The target was an LD-carboxypeptidase C-terminal domain-containing protein from Bacillota, possibly represented here by a single domain.

Target sequence: MQRNTYKHEGYEVLQGNGIVKGHLIGGCIEVLEMLKGTEAWPEKEQWKNSILFFETSEDTPDPIYLEYWLRNYGSQGILNLINGIIIGKPYDNKYYEEYKKVILKIVRDELGFKDLPIMYNMNFGHTAPMITIPYGCVAEIDCDKAMFRILESGVI

Starting minibinder, 91 residues: SKKLREAMLVFTLASELYRYANRKFREGEFSRDDFVKYAYRRARKYFPNLKGVDEEKIRKIAEKYGAKTPPEAQAAITAIIDAVMRALKAQ

In silico complex, binder last:
């Protein structure tokens, strides 16, 4: 058992309180950037009341790029529409603290979304393509208990 | 909605192809033929009734973009995804 890996396995609530729900939209954040402006990109109405999920790829992008990408979600107005953000654990924990600082710097401090729930260190997508969210899937973030769950048949 | 479900499956497919190619290049094991087979298998998993995007079409797209370096593979992925979206729209 790797002791340093152990330190980063718990879900971490970066901000927000209470319980929020929303349908999941997301994926590898680099891929999402490639698909902006294509017909695959969801309309703003489809972002409404969603939970954005993402992880950085195994390329471990420099944290400055995550700054640019998060600013895009602000500029697109998506951060105004969503109910929360969940972020997968970075590959091999590289840049773990730096990505956390970037997320809070951009989303809370720069863009002003100080109450938007954000949960980090999630156990999805960090090592393999495993983000498979069935259509109709609604997720729940419990900021007070640092819990996340996917609800069955809760989305229409 | 149907449109949101298709978008999520397209995101999933794109993410899987990107990670597959990236990993194979990093390991020094990338093969365009294996990539084409993988892309087709995953596209069929998510879109089993999709017409107009068979393995040969994916192969021609990958060949058109070269798909021998990471940037070429990424361009091929974008074009494959575009072909999938156009085929979905046509149905």
């Amino acid at each position: 058992m790797q002791r340093n890996t152990y330190k980063h396995e718990g879900y971490e609530v970066l901000q927000g309180n209470g319980i929020v729900k929303g349908h999941l939209i997301g994926g590898c954040i680099e891929v999402l950037e490639m698909l902006k402006g294509t017909e695959a990109w969801p309309e703003k109405e489809q972002w409404k009341n969603s939970i954005l999920f993402f992880e950085t790829s195994e390329d471990t992008p420099d944290p400055i790029y995550l700054e640019y990408w998060l600013r895009n979600y602000g500029s697109q107005g998506i951060l105004n529409l969503i109910n929360g953000i969940i972020i997968g654990k970075p590959y091999d924990n590289k840049y773990y603290e730096e990505y956390k600082k970037v997320i809070l710097k951009i989303v809370r401090d720069e863009l002003g979304f100080k109450d938007l729930p954000i949960m980090y260190n999630m156990n999805f997508g960090h090592t393999a393509p495993m983000i498979t969210i069935p259509y109709g899937c609604v997720a729940e973030i419990d900021c007070d208990k640092a819990m996340f769950r996917i609800l069955e048949s809760g989305v229409i | 909605s149907k449109k949101l479900r298709e978008a999520m499956l397209v995101f999933t497919l794109a993410s899987e192809l990107y990670r597959y190619a990236n990993r194979k290049f990093r390991e020094g094991e990338f093969s365009r033929d294996d990539f084409v087979k993988y892309a087709y298998r995953r596209a069929r998993k998510y879109f089993p009734n999709l017409k107009g995007v068979d393995e040969e079409k994916i192969r021609k797209i990958a060949e058109k973009y070269g798909a021998k370096t990471p940037p070429e593979a990424q361009a091929a992925i974008t074009a494959i995804i575009d072909a999938v979206m156009r085929a979905l729209k046509a149905q």

The target's site combined a hydrophobic stretch (I25, V31, L32, M34, L35, F53) with a run of small residues, G26, G27 and C28. Its loops supplied acidic side chains, including E39, E58 and D59. All structures and binding outcomes described here were predicted by computation, and none was measured.

The starting binder engaged mainly through helix 1, with support from helix 4. Each variant was compared with the baseline, the best design up to that point. Mutated positions always refer to the binder.

## Variant 1: positions 46 and 74

The mutations were Y to R at position 46, in helix 2, and Q to M at position 74, in helix 4. The tyrosine had grazed target T132, and the glutamine had rested against target M34. The modelled interaction was essentially unchanged, so the start remained the baseline. The arginine found no steady partner, while the methionine still met M34, apparently doing much the same job as glutamine.

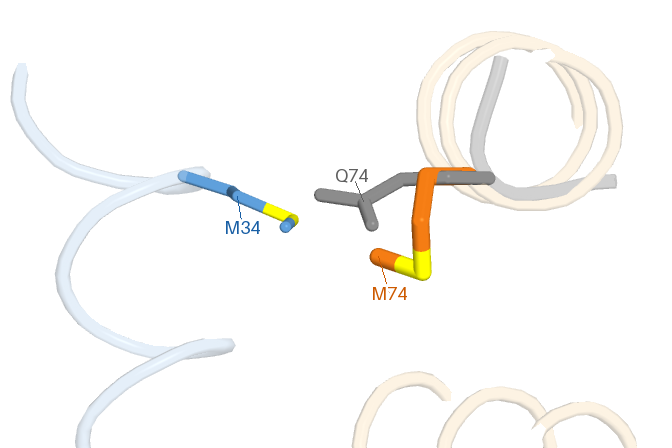
Q to M at position 74 beside target M34, with the old side chain gray, the new one orange and the target blue. Throughout, dashed lines are the polar contacts of just the one model drawn; the description keeps to bonds found in a majority of the models.

## Variant 2: positions 11 and 15

Helix 1 received F to W at position 11 and S to N at position 15. F11 had nestled among target L32, L35, A40, W41 and P42, while S15 had hydrogen-bonded to the backbone of target C28. The modelled interaction got weaker, and the binder could not be placed reliably. Both replacements were larger, so crowding was possible at either position.

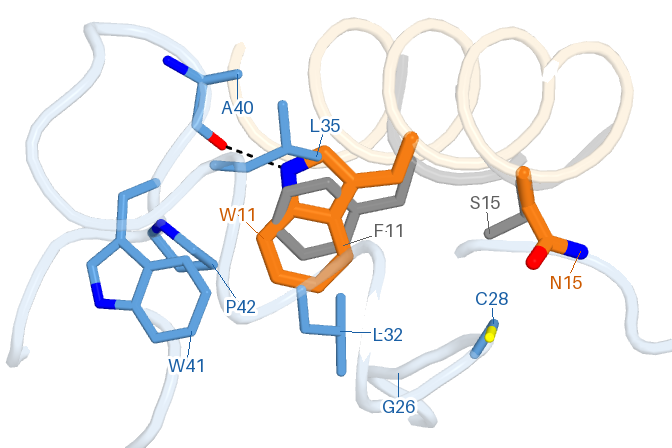
F to W at position 11 and S to N at position 15, with target C28, L32, L35 and W41.

## Variant 3: positions 4 and 5

Early in helix 1, L to F at position 4 accompanied R to M at position 5. L4 had touched target H23, I25 and Q46, and R5 had leaned on target Y135. The pair weakened the modelled interaction and left the binding geometry uncertain. A rigid ring may have fitted poorly in leucine's place, though its effect was not isolated.

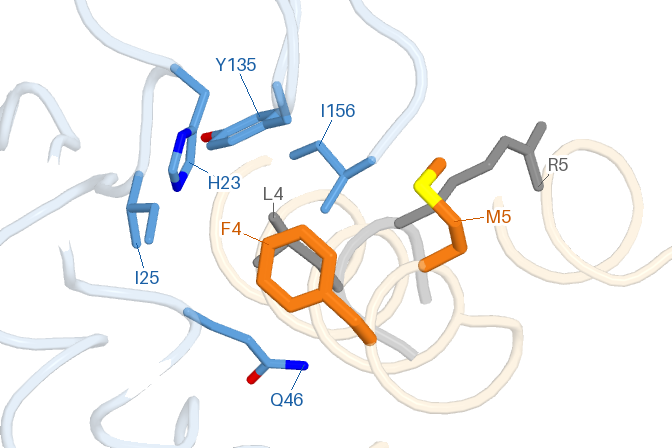
L to F at position 4 and R to M at position 5, near target H23, I25, Q46 and Y135.

## Variant 4: positions 5 and 26

This variant combined R to N at position 5 with R to E at position 26, both in helix 1. R5 had contacted target Y135, while R26 had formed salt bridges with target E58 and D59 and a hydrogen bond to the E58 backbone. A weaker modelled interaction followed, without a dependable structure. Placing a negative charge beside that acidic loop plausibly turned attraction into repulsion.

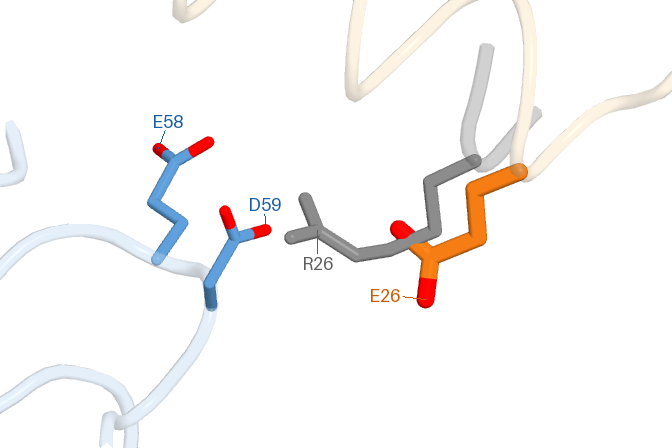
R to E at position 26, with target E58 and D59.

## Variant 5: positions 4 and 8

Next came L to R at position 4 and M to V at position 8. Both old side chains had touched target I25, with M8 also reaching target L24 and F53. The modelled interaction weakened, and the new contacts were uncertain. Arginine may have brought charge into a partly hydrophobic spot, and valine may have lacked methionine's reach.

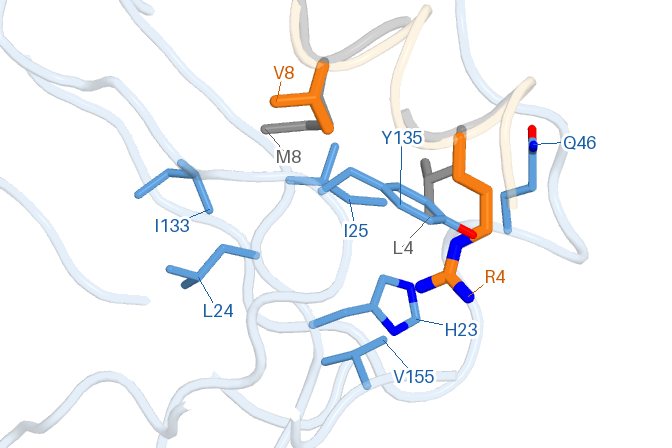
L to R at position 4 and M to V at position 8, overlaid on the earlier design's pose near target H23, L24 and I25.

## Variant 6: position 4

The sole mutation, L to E at position 4, replaced the leucine lying against target H23, I25 and Q46. It was enough to make the modelled interaction weaker. No trustworthy arrangement emerged, but the loss could be assigned to this position. A carboxylate is costly to remove from water, and it probably made a poor neighbour for I25.

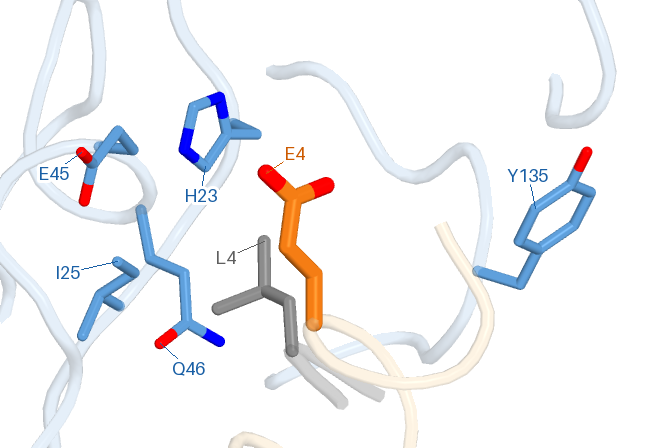
L to E at position 4, among target H23, I25, E45 and Q46.

## Variant 7: positions 11 and 16

F to V at position 11 was paired with E to V at position 16. F11 had covered the patch around target L32 and L35, whereas E16 had only brushed target T132. The modelled interaction came out weaker, with the binder's placement unresolved. Valine is short and branches close to the backbone, so it may have underfilled the patch or destabilized helix 1.

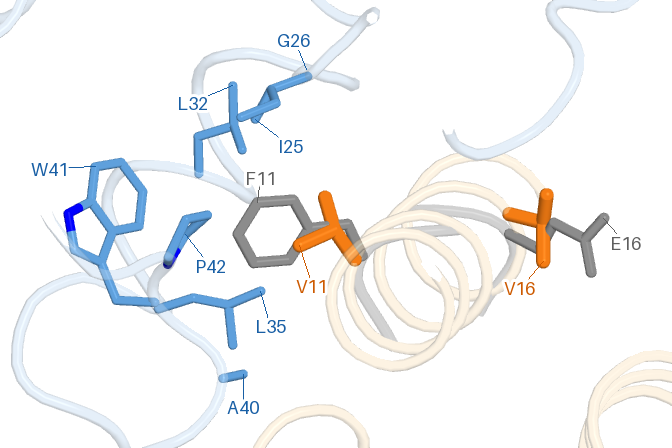
F to V at position 11 and E to V at position 16, with target L32, L35, A40 and P42.

## Variant 8: positions 11 and 19

Here the mutations were F to L at position 11 and R to Y at position 19. F11 had occupied the hydrophobic patch, and R19, further along helix 1, had formed a salt bridge with target E55. The modelled interaction got stronger, and both mutations entered the baseline.

L11 kept contact with target L32 and P42. Y19 hydrogen-bonded to E55 and also lay against target C28, S57 and H126, while binder R23 gained a salt bridge to target E58. Tyrosine may have helped by adding a broad ring while preserving a polar link, but neither mutation was tested alone.

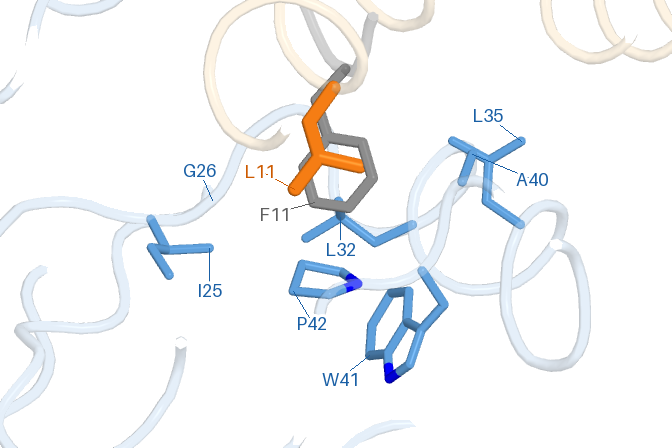
F to L at position 11, with target L32, L35, A40 and P42.

## Variant 9: positions 9 and 11

Two helix 1 leucines changed, L to V at position 9 and L to S at position 11. L9 had touched target Y135, and L11 target L32 and P42. Against the new baseline, the modelled interaction was weaker. V9 shifted to target I156, and S11 hydrogen-bonded to the backbone of target G26. That bond probably could not repay the lost hydrophobic packing.

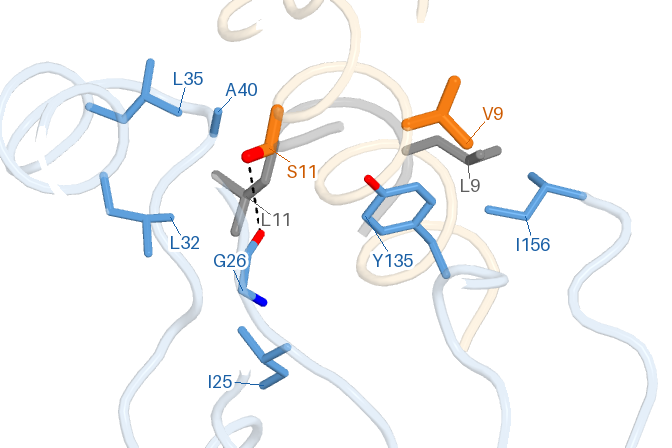
L to S at position 11 and L to V at position 9, with target G26, L32, Y135 and I156.

## Variant 10: position 7

A to T at position 7 altered a helix 1 residue that had scarcely reached target Q46. The modelled interaction strengthened, and the mutation was carried forward. T7 settled against target P42 and Q46 and hydrogen-bonded to the latter. The gain belonged to this mutation alone, probably because threonine offered both extra bulk and a hydroxyl group.

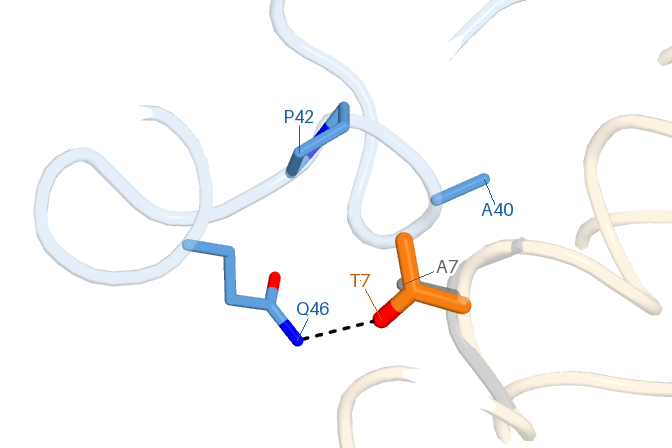
A to T at position 7, beside target A40, P42 and Q46.

## Variant 11: positions 3 and 11

K to N at position 3 came with L to Y at position 11. The backbone of K3 had hydrogen-bonded to target Q46, and L11 had sat against target L32 and P42. The modelled interaction became far weaker. N3 only skimmed Q46, while Y11 spread across the patch and bonded to the backbone of target A40. Binder T7 lost its hold on P42 and Q46, suggesting that the larger ring displaced this part of the helix.

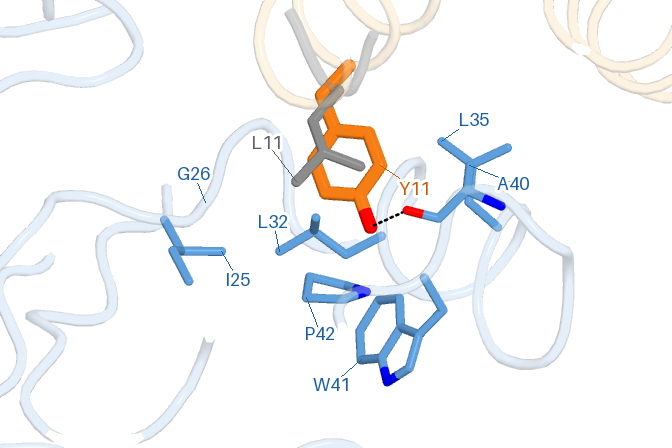
L to Y at position 11, with target L32, L35, A40 and P42.

## Variant 12: positions 15 and 70

This variant carried S to D at position 15 and P to K at position 70. S15 had bonded to the backbone of target C28, while P70, in helix 4, had lacked a steady target partner. The modelled interaction became far stronger, and the pair joined the baseline.

D15 kept the backbone bond and fitted against target G27 and C28. K70 formed a salt bridge with target D59, and binder I77, I81 and D82 gained contact with target M34, L35 and T38, respectively. Binder N22 and R23 lost their links to the acidic loop. Charge pairing and a better-seated helix 4 were plausible causes, though the mutations' shares could not be separated.

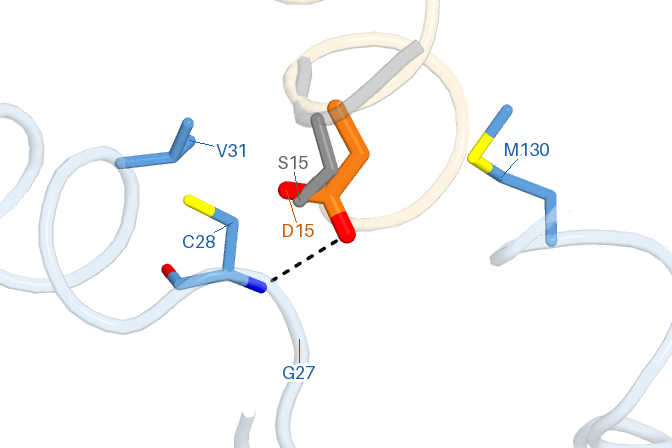
S to D at position 15, with target G27, C28, V31 and M130.

## Variant 13: positions 86 and 89

Late in helix 4, R to N at position 86 and K to Y at position 89 replaced residues that had each formed a salt bridge with target E39. The result was a weaker modelled interaction. N86 made no lasting contact, Y89 merely rested on E39, and binder D82 lost its bond to the E39 backbone. Removing both positive charges likely loosened this end of the helix.

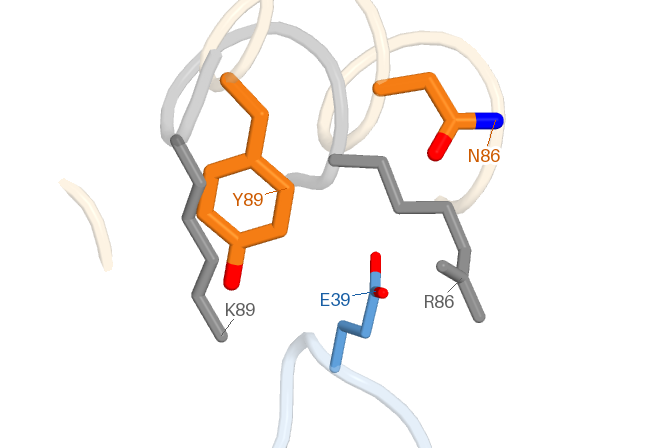
K to Y at position 89 and R to N at position 86, beside target E39.

## Variant 14: positions 5 and 86

The mutations were R to V at position 5 and R to Q at position 86. R5 by now had no stable target contact, whereas R86 had paired with target E39. The modelled interaction held about level, and the baseline stayed. V5 lightly touched target Y135 and G136, and Q86 hydrogen-bonded to E39. With binder K89 still present, a neutral polar residue at 86 seemed sufficient.

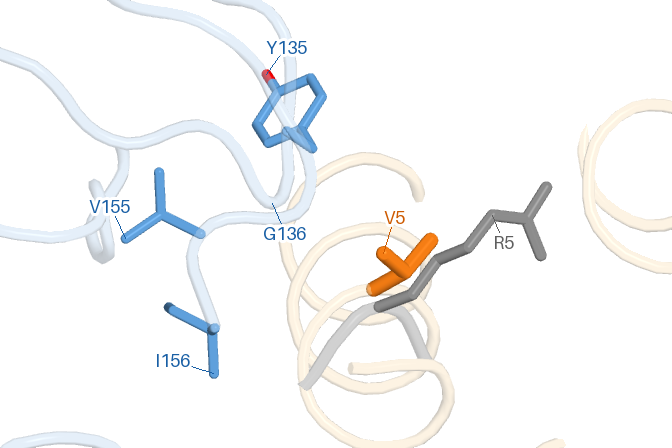
R to V at position 5, near target Y135, G136, V155 and I156.

## Variant 15: positions 15 and 78

D to F at position 15 was combined with T to I at position 78, in helix 4. D15 had lain against target G27 and C28, and T78 had made glancing contact with target M34, L35 and T38. The modelled interaction weakened sharply. F15 extended to target G26, V31 and L32 but lost the C28 backbone bond. I78 pressed against M34 and L35, while binder Q74, I77 and D82 lost packing. The added bulk may have propped the surfaces apart.

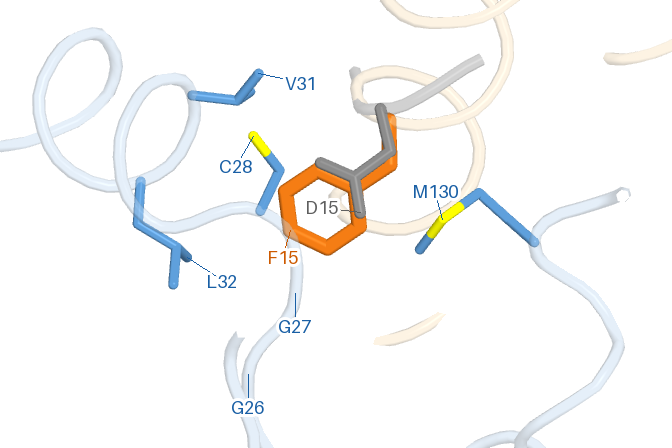
D to F at position 15, with target G26, G27, C28, V31 and L32.

## Variant 16: positions 19 and 85

Y to F at position 19 accompanied M to H at position 85. Y19 had hydrogen-bonded to target E55, and M85, in helix 4, had touched target E39 and A40. Little changed in the strength of the modelled interaction, and neither mutation was kept. F19 lost the bond but stayed against target C28 and S57, while H85 added a bond to the E39 backbone. Either the ring mattered more than its hydroxyl, or gains offset losses.

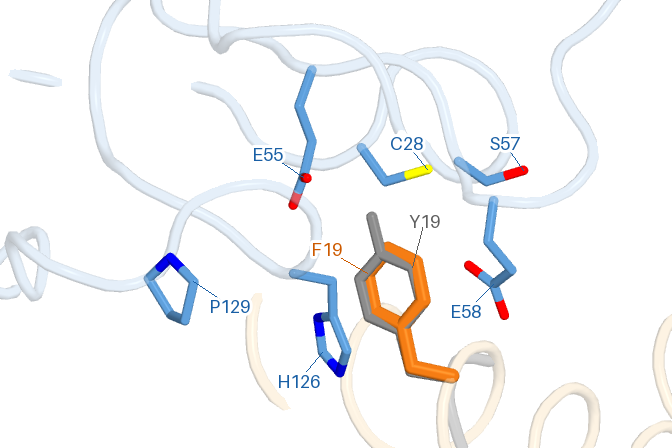
Y to F at position 19, with target C28, E55, S57 and H126.

## Variant 17: position 7

T to R at position 7 replaced the threonine that had engaged target P42 and Q46. The modelled interaction stayed about as strong, so T7 remained. R7 preserved those contacts, bonded to the backbone of target E39 and A40, and formed a salt bridge with target E43. Binder D82 meanwhile lost contact with target T38 and E39, which may have cancelled the benefit.

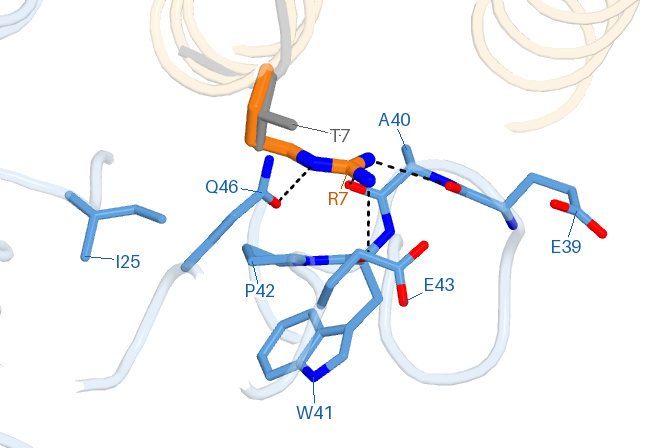
T to R at position 7, with target E39, A40, P42, E43 and Q46.

## The resulting design and the target's preferences

The best design was variant 12, whose modelled interaction was far stronger than the start's and whose interface was confidently predicted. It carried A to T at position 7, F to L at position 11, S to D at position 15, R to Y at position 19 and P to K at position 70.

Final sequence: SKKLRETMLVLTLADELYYYANRKFREGEFSRDDFVKYAYRRARKYFPNLKGVDEEKIRKIAEKYGAKTKPEAQAAITAIIDAVMRALKAQ

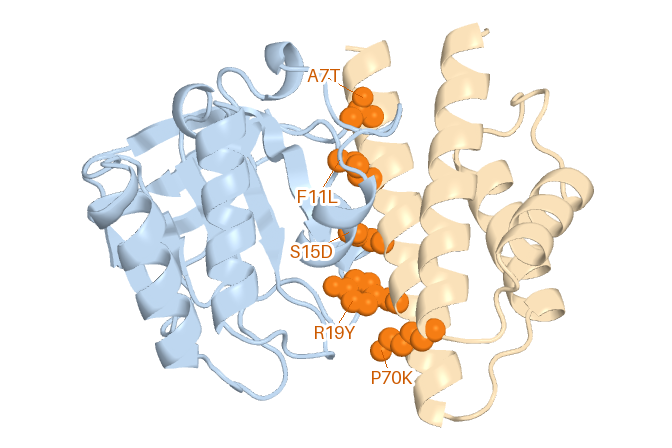
The whole final complex, with the target pale blue, the binder pale orange and side chains that differ from the start as orange spheres.

On binder helix 1, the predictions favored hydrophobic side chains of moderate size: L4 and M8 near target H23 and I25, and L11 against target L32. Position 7 benefited from reaching target P42 and hydrogen-bonding to Q46, as threonine and arginine both did. The preferred designs also had a compact aspartate at 15, bonded to the target's C28 backbone, and an aromatic ring at 19.

Around that core, the predictions favored positive charges facing the target's acidic loops, with binder R26 at E58, K70 at D59, and R86 and K89 at E39. Binder I77 and I81 covered target M34 and L35.

The predictions disfavored glutamate at position 4 and, less certainly because the mutations came in pairs, other replacements of L4, a shorter residue at 8, small or large polar residues and valine at 11, a bulky ring at 15, charge reversal at 26, and loss of both positive charges near target E39. Extra contacts at one residue did not ensure a stronger modelled interaction, particularly when its neighbours lost theirs.